Nanobody variants against a DUF3253 domain-containing protein

The site on this alphaproteobacterial protein poses a mixed chemical problem. A helical surface offers small and greasy side chains to rest against, but arginines and acids surround it, and the neighboring loops expose backbone that wants polar partners. A binder has to cover the greasy part without leaving charges unpaired or badly matched. The target is the DUF3253 domain-containing protein, possibly shown here as one domain of a longer chain, and the binder is a nanobody. Every structure and every change in binding described here is computed, not measured.

Target sequence: MGLSDIARRLFLGSLQPSTETFQRQILNYLHGNGETDAAMLYARIGIDPDEKGQRYAIDQAAQILVNRGEITARRDGRRVDPINAEGRYRLKLRTE
Starting nanobody: EVQLVESGGGLVQAGGSLRLSCVASGISLEGGFLAWYRQPPGNERDWVATINGDKLYYADSVKGRFTVSRDNAKNTLYLQMNSLEPEDTATYYCWDESERIWGQGTLVTVSS

Modelled complex:
């Protein structure tokens, strides 16, 4: 099940993916595509980034991944928390 | 057989406007997930804008200045670029998600 299909079901109420499912999908996307704008994730899911409630599930999942040290989130080169960035951040897999 | 061909790039003064076109053959763009990317000289390819069905998405750096659209009758994706800045200088690429293909790119140079 891809990100766009998950988002359609999430916002139509037919299937509510767990935050773990979103976390896995974010990691898979970054692994396959590298550093990306959060807005691209919103685009793939088909949500409105200006609607806080719609982007919340993605921002929460991203925040959990940041807290666990699996990804970094930045805006204008500075670290930010996804839940506080109002949809304006970039994500990258953390490498050693 | 499936091809995307960009056009409309060129040299433009800062503050000016350009419209880029991406014509598809061998696939319909209707209802699809289509994107514009750009690669500034010496830099990585960056996402610019996406149309997914009827929904429009923009990178923060271009929001309010660029507009993505699709003409189904012409099977063409457009990028209207207004208030161009020297930082917008790049080769612009069209991307189709369903076929996972790129166009050849069209160069936009914005001079001050």

Residues are numbered sequentially along each chain as shown, not by an antibody scheme. In the starting model, binder Phe33 (CDR1) and Thr50 and Tyr57 (CDR2) cover the target's helical surface around Met40 and Ala43. Binder Asn52 and Lys55 (CDR2) reach target backbone, and binder Glu97 (CDR3) pairs with the target's Arg44. Each variant below is built on the incumbent, the best design so far.

1. Phe33 to Met and Lys55 to Arg. Phe33 in CDR1 lies against the target's Met40, Ala43 and Arg44; Lys55 in CDR2 touches Gly46 and hydrogen-bonds to its backbone. For binding to the target, this pair of changes is predicted to be beneficial, by a plain margin, and the variant becomes the incumbent. Met33 keeps all three of Phe33's neighbors, while Arg55 has only loose contact with the target's Gly46, Ile47 and Asp48. Binder Glu97 now also meets the target's Tyr29, though binder Asp60 loses its salt bridge with Arg88. A flexible, greasy methionine probably suits the surface around Met40, but the two changes are not separated.

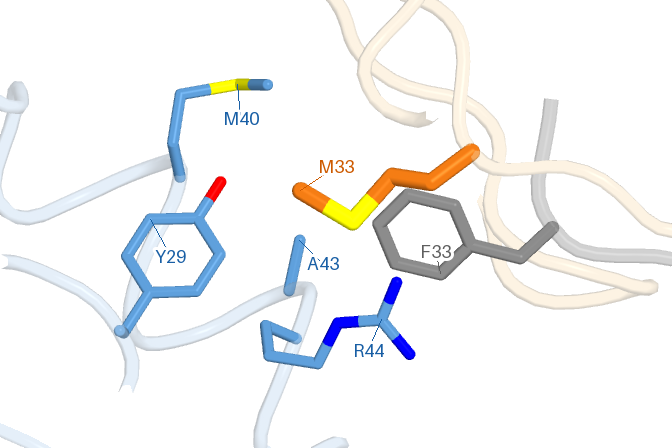
Phe33 to Met beside the target's Tyr29, Met40, Ala43 and Arg44, with the old side chain gray, the new one orange and the target's residues blue. Dashes in these pictures mark polar contacts in a single prediction; some don't hold up in repeat predictions, and the text doesn't count them.

2. Ser98 to Asp. Ser98 sits in CDR3, next to Glu97, and has no lasting contact with the target. Binding of this binder to the target, given Ser98 to Asp, is predicted to drop sharply, so the incumbent stays. The model no longer places the binder dependably, which leaves no new contacts to read. One possible reason is that a second acid directly beside Glu97 crowds negative charge into the loop.

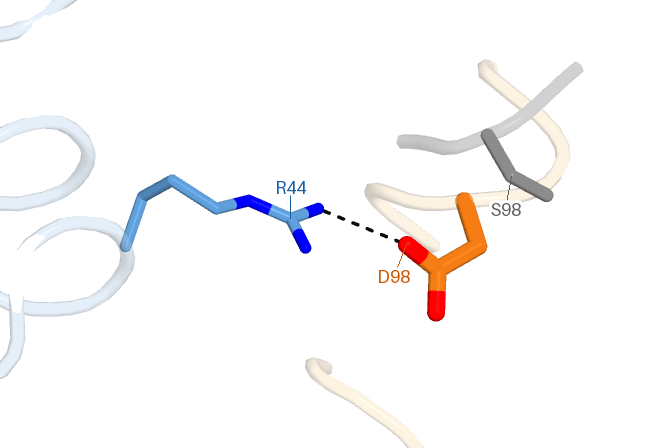
Ser98 to Asp, with the target's Arg44.

3. Thr50 to Ile, Asn52 to Ser, Arg55 to Pro and Tyr57 to Leu, all in CDR2. In the incumbent, Thr50 touches the target's Met40, Asn52 hydrogen-bonds to the backbone of Ala43, Arg55 makes only passing contact, and Tyr57 covers Ala43 and Pro49. Summary line: these four changes and predicted binding to the target. Direction: downward, by a plain margin; the incumbent stays. Ile50 and Leu57 both reach Ala39, but Ser52 and Pro55 hold nothing on the target. The shorter Ser52 losing the backbone bond may be part of the cost, although the four changes cannot be told apart.

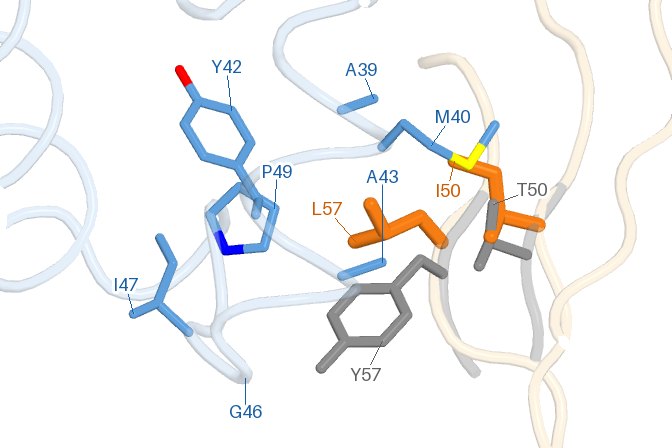
Tyr57 to Leu and Thr50 to Ile, near the target's Ala39, Met40, Tyr42, Ala43, Gly46, Ile47 and Pro49.

4. Glu97 to Asp. Glu97 in CDR3 forms a salt bridge with the target's Arg44 and both touches and hydrogen-bonds to Tyr29. For binding to the target, Glu97 to Asp is predicted to be beneficial, again plainly, and the variant becomes the incumbent. Asp97 keeps every one of those contacts, so the contact list does not explain the gain. The acid is the same but shorter, and the likeliest reading is that the shorter side chain fits better here.

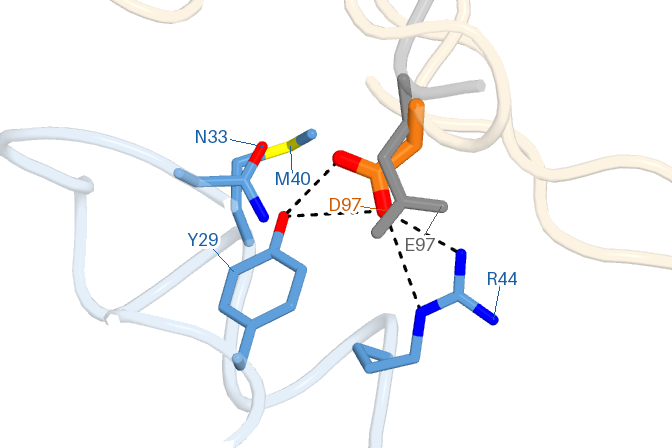
Glu97 to Asp, with the target's Tyr29, Asn33, Met40 and Arg44.

5. Thr50 to Tyr, Asn52 to Gln and Arg55 to Tyr in CDR2, with Trp95 to Asn in CDR3. Thr50 touches the target's Met40 and Ala43, Asn52 bonds to the backbone of Ala43, Arg55 has no lasting partner, and Trp95 only grazes Asn33 and Met40. Binding of this binder to the target, given these four changes, is predicted to fall a long way; the incumbent stays. No trustworthy placement comes out of the model, so no new contacts can be described. The much larger Tyr50 may not fit where a small threonine sat, but any of the four could be responsible.

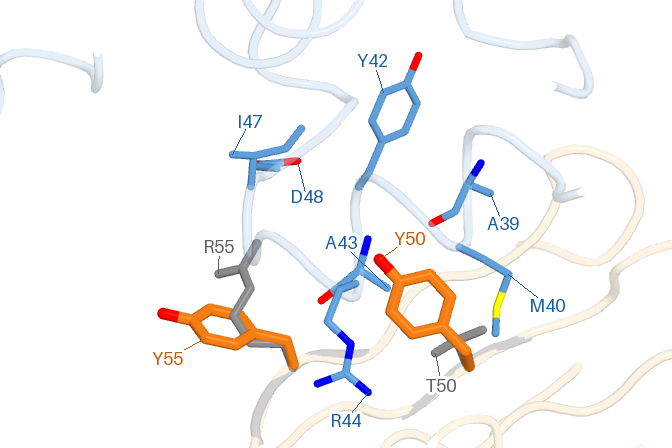
Thr50 to Tyr and Arg55 to Tyr, laid onto the earlier design's pose, with the target's Ala39, Met40, Tyr42, Ala43, Arg44, Ile47 and Asp48.

6. Met33 to Leu and Arg55 to Lys. Met33 rests on the target's Met40, Ala43 and Arg44, while Arg55 has no lasting contact. Summary line: Met33 to Leu with Arg55 to Lys, and predicted binding to the target. Direction: strongly downward; the incumbent stays. Leu33 keeps the same three neighbors, and Lys55 even gains a hydrogen bond to the backbone of Gly46. Binder Trp47 does lose its touch on Met40, but the contacts do not account for so large a fall.

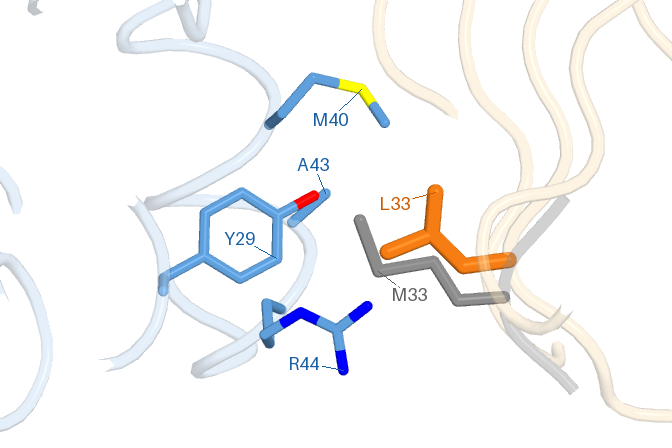
Met33 to Leu, with the target's Tyr29, Met40, Ala43 and Arg44.

7. Gly53 to Glu. Gly53 is in CDR2 and makes no lasting contact with the target. For binding to the target, Gly53 to Glu is predicted to be detrimental, by a plain margin, and the incumbent stays. Glu53 finds no partner either. Elsewhere, binder Asp46 loses its salt bridge with the target's Arg90 and binder Trp47 its contact with Asp37, while binder Tyr37 gains one with Asp37. The effect is therefore indirect, perhaps because a bulky charged side chain disturbs a loop that had only a glycine there.

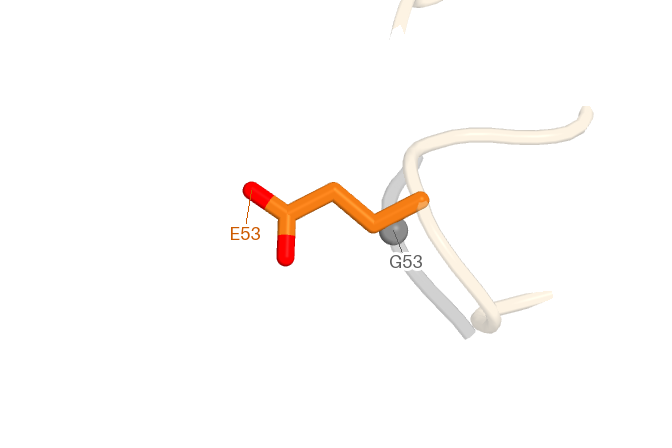
Gly53 to Glu, with no target residue close enough to be drawn.

8. Met33 to Asn, Tyr57 to Phe, Trp95 to Lys and Asp97 to Ser. Met33 covers the target's Met40, Ala43 and Arg44; Tyr57 touches Ala43 and Pro49 and hydrogen-bonds to the backbone of Ile47; Trp95 grazes Asn33 and Met40; Asp97 holds Arg44 and Tyr29. Binding of this binder to the target, given these four changes, is predicted to drop by a large margin, and the incumbent stays. The pose is too uncertain to list contacts. Ser97 has no charge to pair with Arg44, which probably hurts, but the share of each change is unknown.

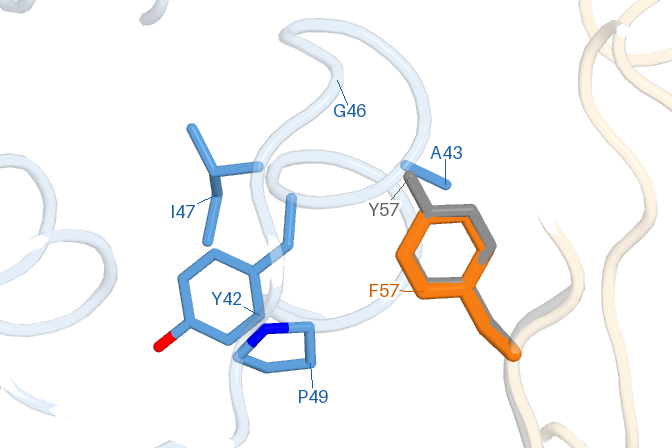
Tyr57 to Phe, laid onto the earlier design's pose, with the target's Tyr42, Ala43, Gly46, Ile47 and Pro49.

9. Asn52 to Asp and Tyr57 to Met, both in CDR2. Asn52 bonds to the backbone of the target's Ala43, and Tyr57 covers Ala43 and Pro49 while bonding to the backbone of Ile47. Summary line: Asn52 to Asp with Tyr57 to Met, and predicted binding to the target. Direction: downward, and steeply; the incumbent stays. The model cannot settle on a placement. Methionine is greasy but has no hydroxyl to replace tyrosine's polar contact, a likely though unisolated cost.

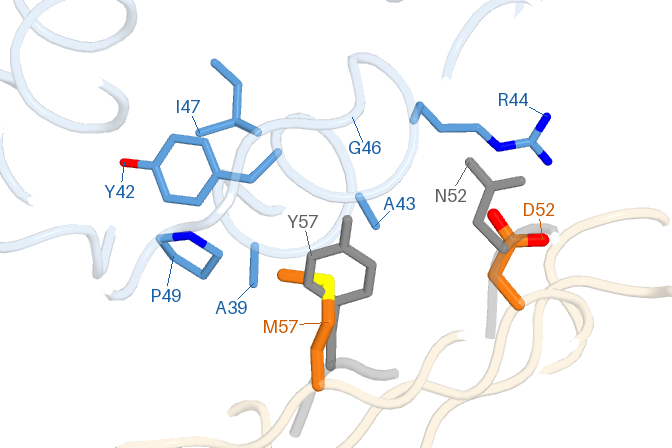
Tyr57 to Met and Asn52 to Asp, with the target's Ala39, Tyr42, Ala43, Arg44, Gly46, Ile47 and Pro49.

10. Arg55 to Glu. Arg55 in CDR2 has no lasting contact in the incumbent. For binding to the target, Arg55 to Glu is predicted to be strongly detrimental, and the incumbent stays. The binder's position becomes unreliable, so there are no new contacts to report. The change reverses the charge near the target's Asp48, and repulsion between the two acids is a plausible cause.

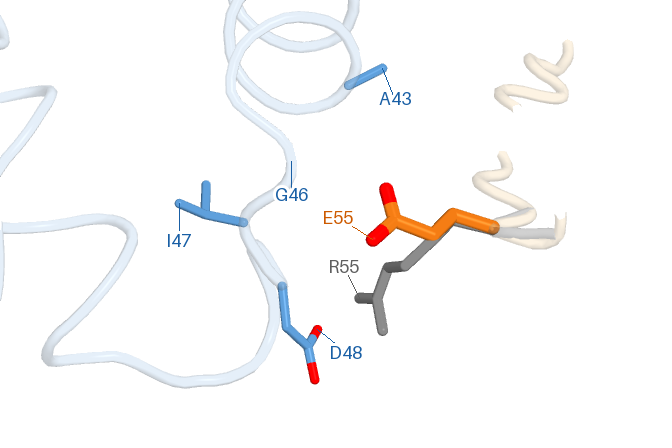
Arg55 to Glu, laid onto the earlier design's pose, with the target's Ala43, Gly46, Ile47 and Asp48.

11. Thr50 to Trp and Asn52 to Phe. Thr50 touches the target's Met40 and Ala43, and Asn52 bonds to the backbone of Ala43. Binding of this binder to the target, given both changes, is predicted to drop far; the incumbent stays. Trp50 actually gains contacts, touching Ala39, Met40 and Ala43 and bonding to the backbone of Ala39, and Phe52 rests on Ala43. But the whole binder shifts, and binder Arg45 and Asp46 both lose their hold on the target's Arg90. Two large aromatics probably need more room than the original pose allows.

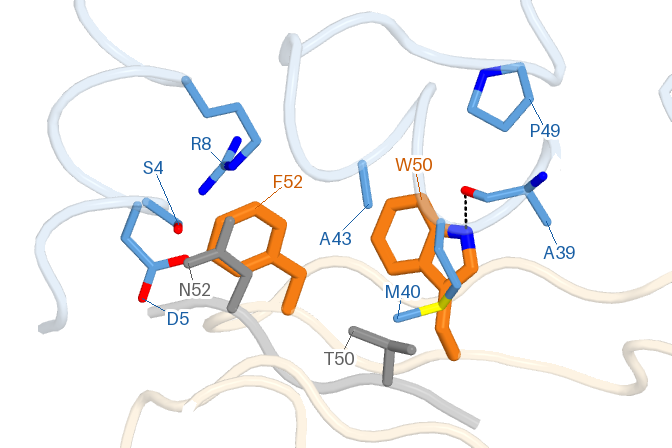
Thr50 to Trp and Asn52 to Phe, with the target's Ser4, Asp5, Arg8, Ala39, Met40, Ala43 and Pro49.

12. Gly32 to Gln in CDR1, with Trp95 to Leu, Ser98 to Asp and Arg100 to Lys in CDR3. Gly32 and Ser98 have no lasting contact, Trp95 grazes the target's Asn33 and Met40, and Arg100 touches Gly32 and Asn33 and bonds to the backbone of Gly32. Summary line: these four changes and predicted binding to the target. Direction: upward, by a plain margin; the variant becomes the incumbent. Asp98 now forms a salt bridge with Arg44, Lys100 hydrogen-bonds to Asn33, Leu95 makes slight contact with Met40, and Gln32 stays free. The added acid facing Arg44 may help, yet the same Asp98 did badly alone beside Glu97, so its value seems to depend on its surroundings.

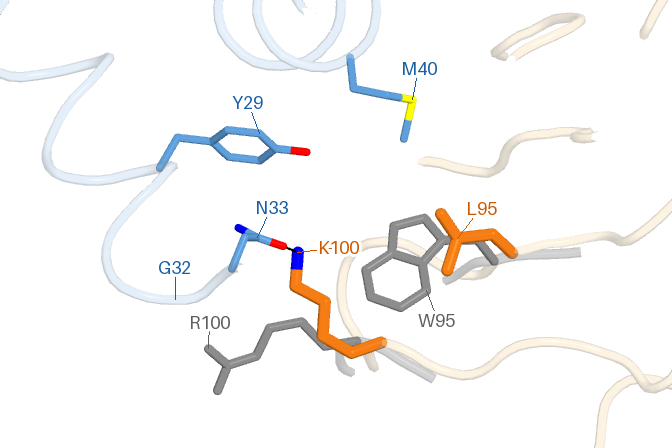
Arg100 to Lys and Trp95 to Leu, with the target's Tyr29, Gly32, Asn33 and Met40.

13. Asp97 to Glu. Asp97 pairs with the target's Arg44, bonds to Tyr29, and touches both Tyr29 and Met40. For binding to the target, Asp97 to Glu is predicted to be detrimental, by a large margin, and the incumbent stays. Glu97 keeps the salt bridge, the hydrogen bond and the touch on Met40 but no longer rests on Tyr29, and binder Asp46 loses its salt bridge with Arg90. With the charge unchanged, the extra length is the likely problem.

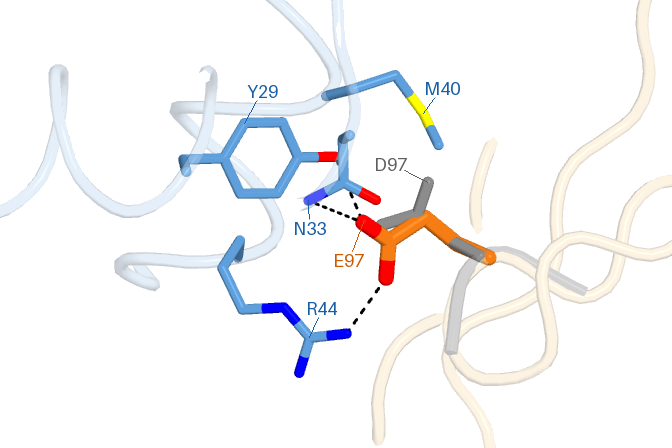
Asp97 to Glu, with the target's Tyr29, Asn33, Met40 and Arg44.

14. Thr50 to Phe and Tyr57 to Lys. Thr50 touches the target's Met40 and Ala43; Tyr57 covers Ala43 and Pro49 and bonds to the backbone of Ile47. Binding of this binder to the target, given both changes, is predicted to fall heavily, and the incumbent stays. No firm pose emerges. Lys57 gives up the aromatic ring that covered Ala43 and Pro49, which may matter, though Phe50 is equally suspect.

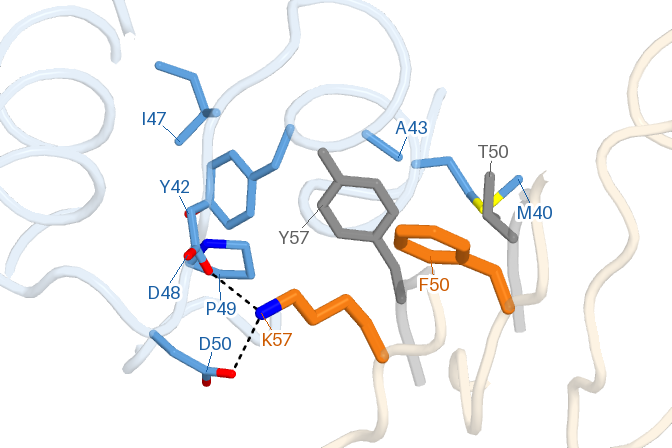
Tyr57 to Lys and Thr50 to Phe, with the target's Met40, Tyr42, Ala43, Ile47, Asp48, Pro49 and Asp50.

15. Arg55 to Lys. Arg55 now rests on the target's Gly46. Summary line: Arg55 to Lys and predicted binding to the target. Direction: none to speak of; the incumbent stays. Lys55 has no lasting contact, and binder Tyr57 loses its bond to the backbone of Ile47, yet the prediction hardly moves. Both side chains are long and positive, which may be what counts here.

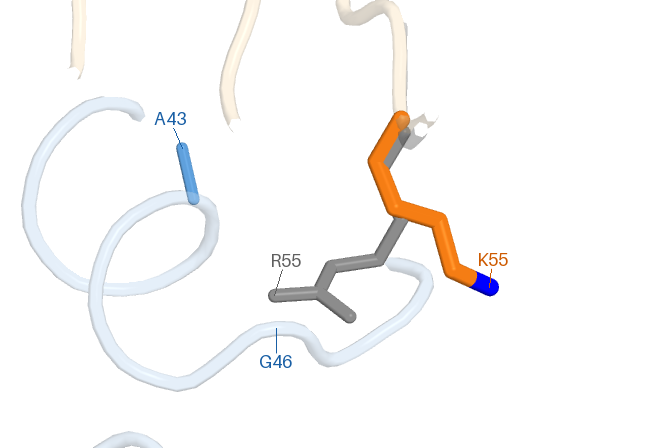
Arg55 to Lys, with the target's Ala43 and Gly46.

16. Asn52 to Ser, Tyr57 to Leu, Leu95 to Ile and Asp97 to Leu. Asn52 bonds to the backbone of the target's Ala43, Tyr57 covers Ala43 and Pro49 and bonds to the backbone of Ile47, Leu95 grazes Met40, and Asp97 holds Arg44 and Tyr29. For binding to the target, this set of four is predicted to be strongly detrimental, and the incumbent stays. The model offers no dependable pose. Leu97 cannot pair with Arg44, a probable loss, but the changes are not separated.

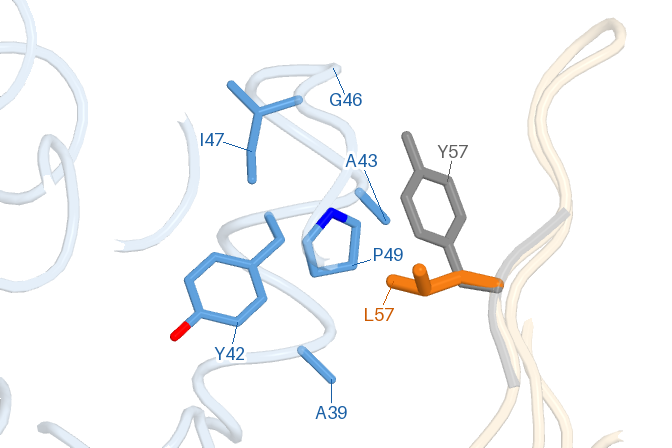
Tyr57 to Leu, laid onto the earlier design's pose, with the target's Ala39, Tyr42, Ala43, Gly46, Ile47 and Pro49.

The best design overall is the one from paragraph 12, predicted to bind far better than the start. It carries Gln32, Met33, Arg55, Leu95, Asp97, Asp98 and Lys100.

Final nanobody: EVQLVESGGGLVQAGGSLRLSCVASGISLEGQMLAWYRQPPGNERDWVATINGDRLYYADSVKGRFTVSRDNAKNTLYLQMNSLEPEDTATYYCLDDDEKIWGQGTLVTVSS

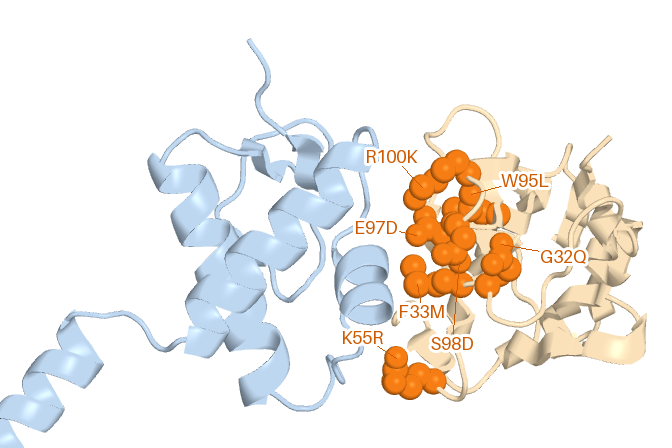
The whole final complex, target pale blue and binder pale orange, with the side chains that differ from the start as orange spheres.

What this target wants from a binder

The predictions favor a short acid at binder position 97, facing the target's Arg44 and Tyr29. This is the best-supported lesson, since aspartate beats glutamate in both directions; serine and leucine appear only in losing combinations. At 33, methionine against Met40, Ala43 and Arg44 is favored, while leucine and asparagine fare badly in company with other changes.

In CDR2, the predictions favor keeping Thr50 small, Asn52 polar and neutral, and Tyr57 both aromatic and polar. Every replacement tried at these three positions loses, but always alongside others, so the evidence is suggestive. Position 55 accepts arginine or lysine about equally in the final setting, and glutamate there is best avoided. Glycine is preferred over glutamate at 53.

Asp98 and Lys100 add polar contacts to Arg44 and Asn33, but they arrive together with Gln32 and Leu95, and Asp98 fails alone in an earlier setting. It is safer to treat them as a set.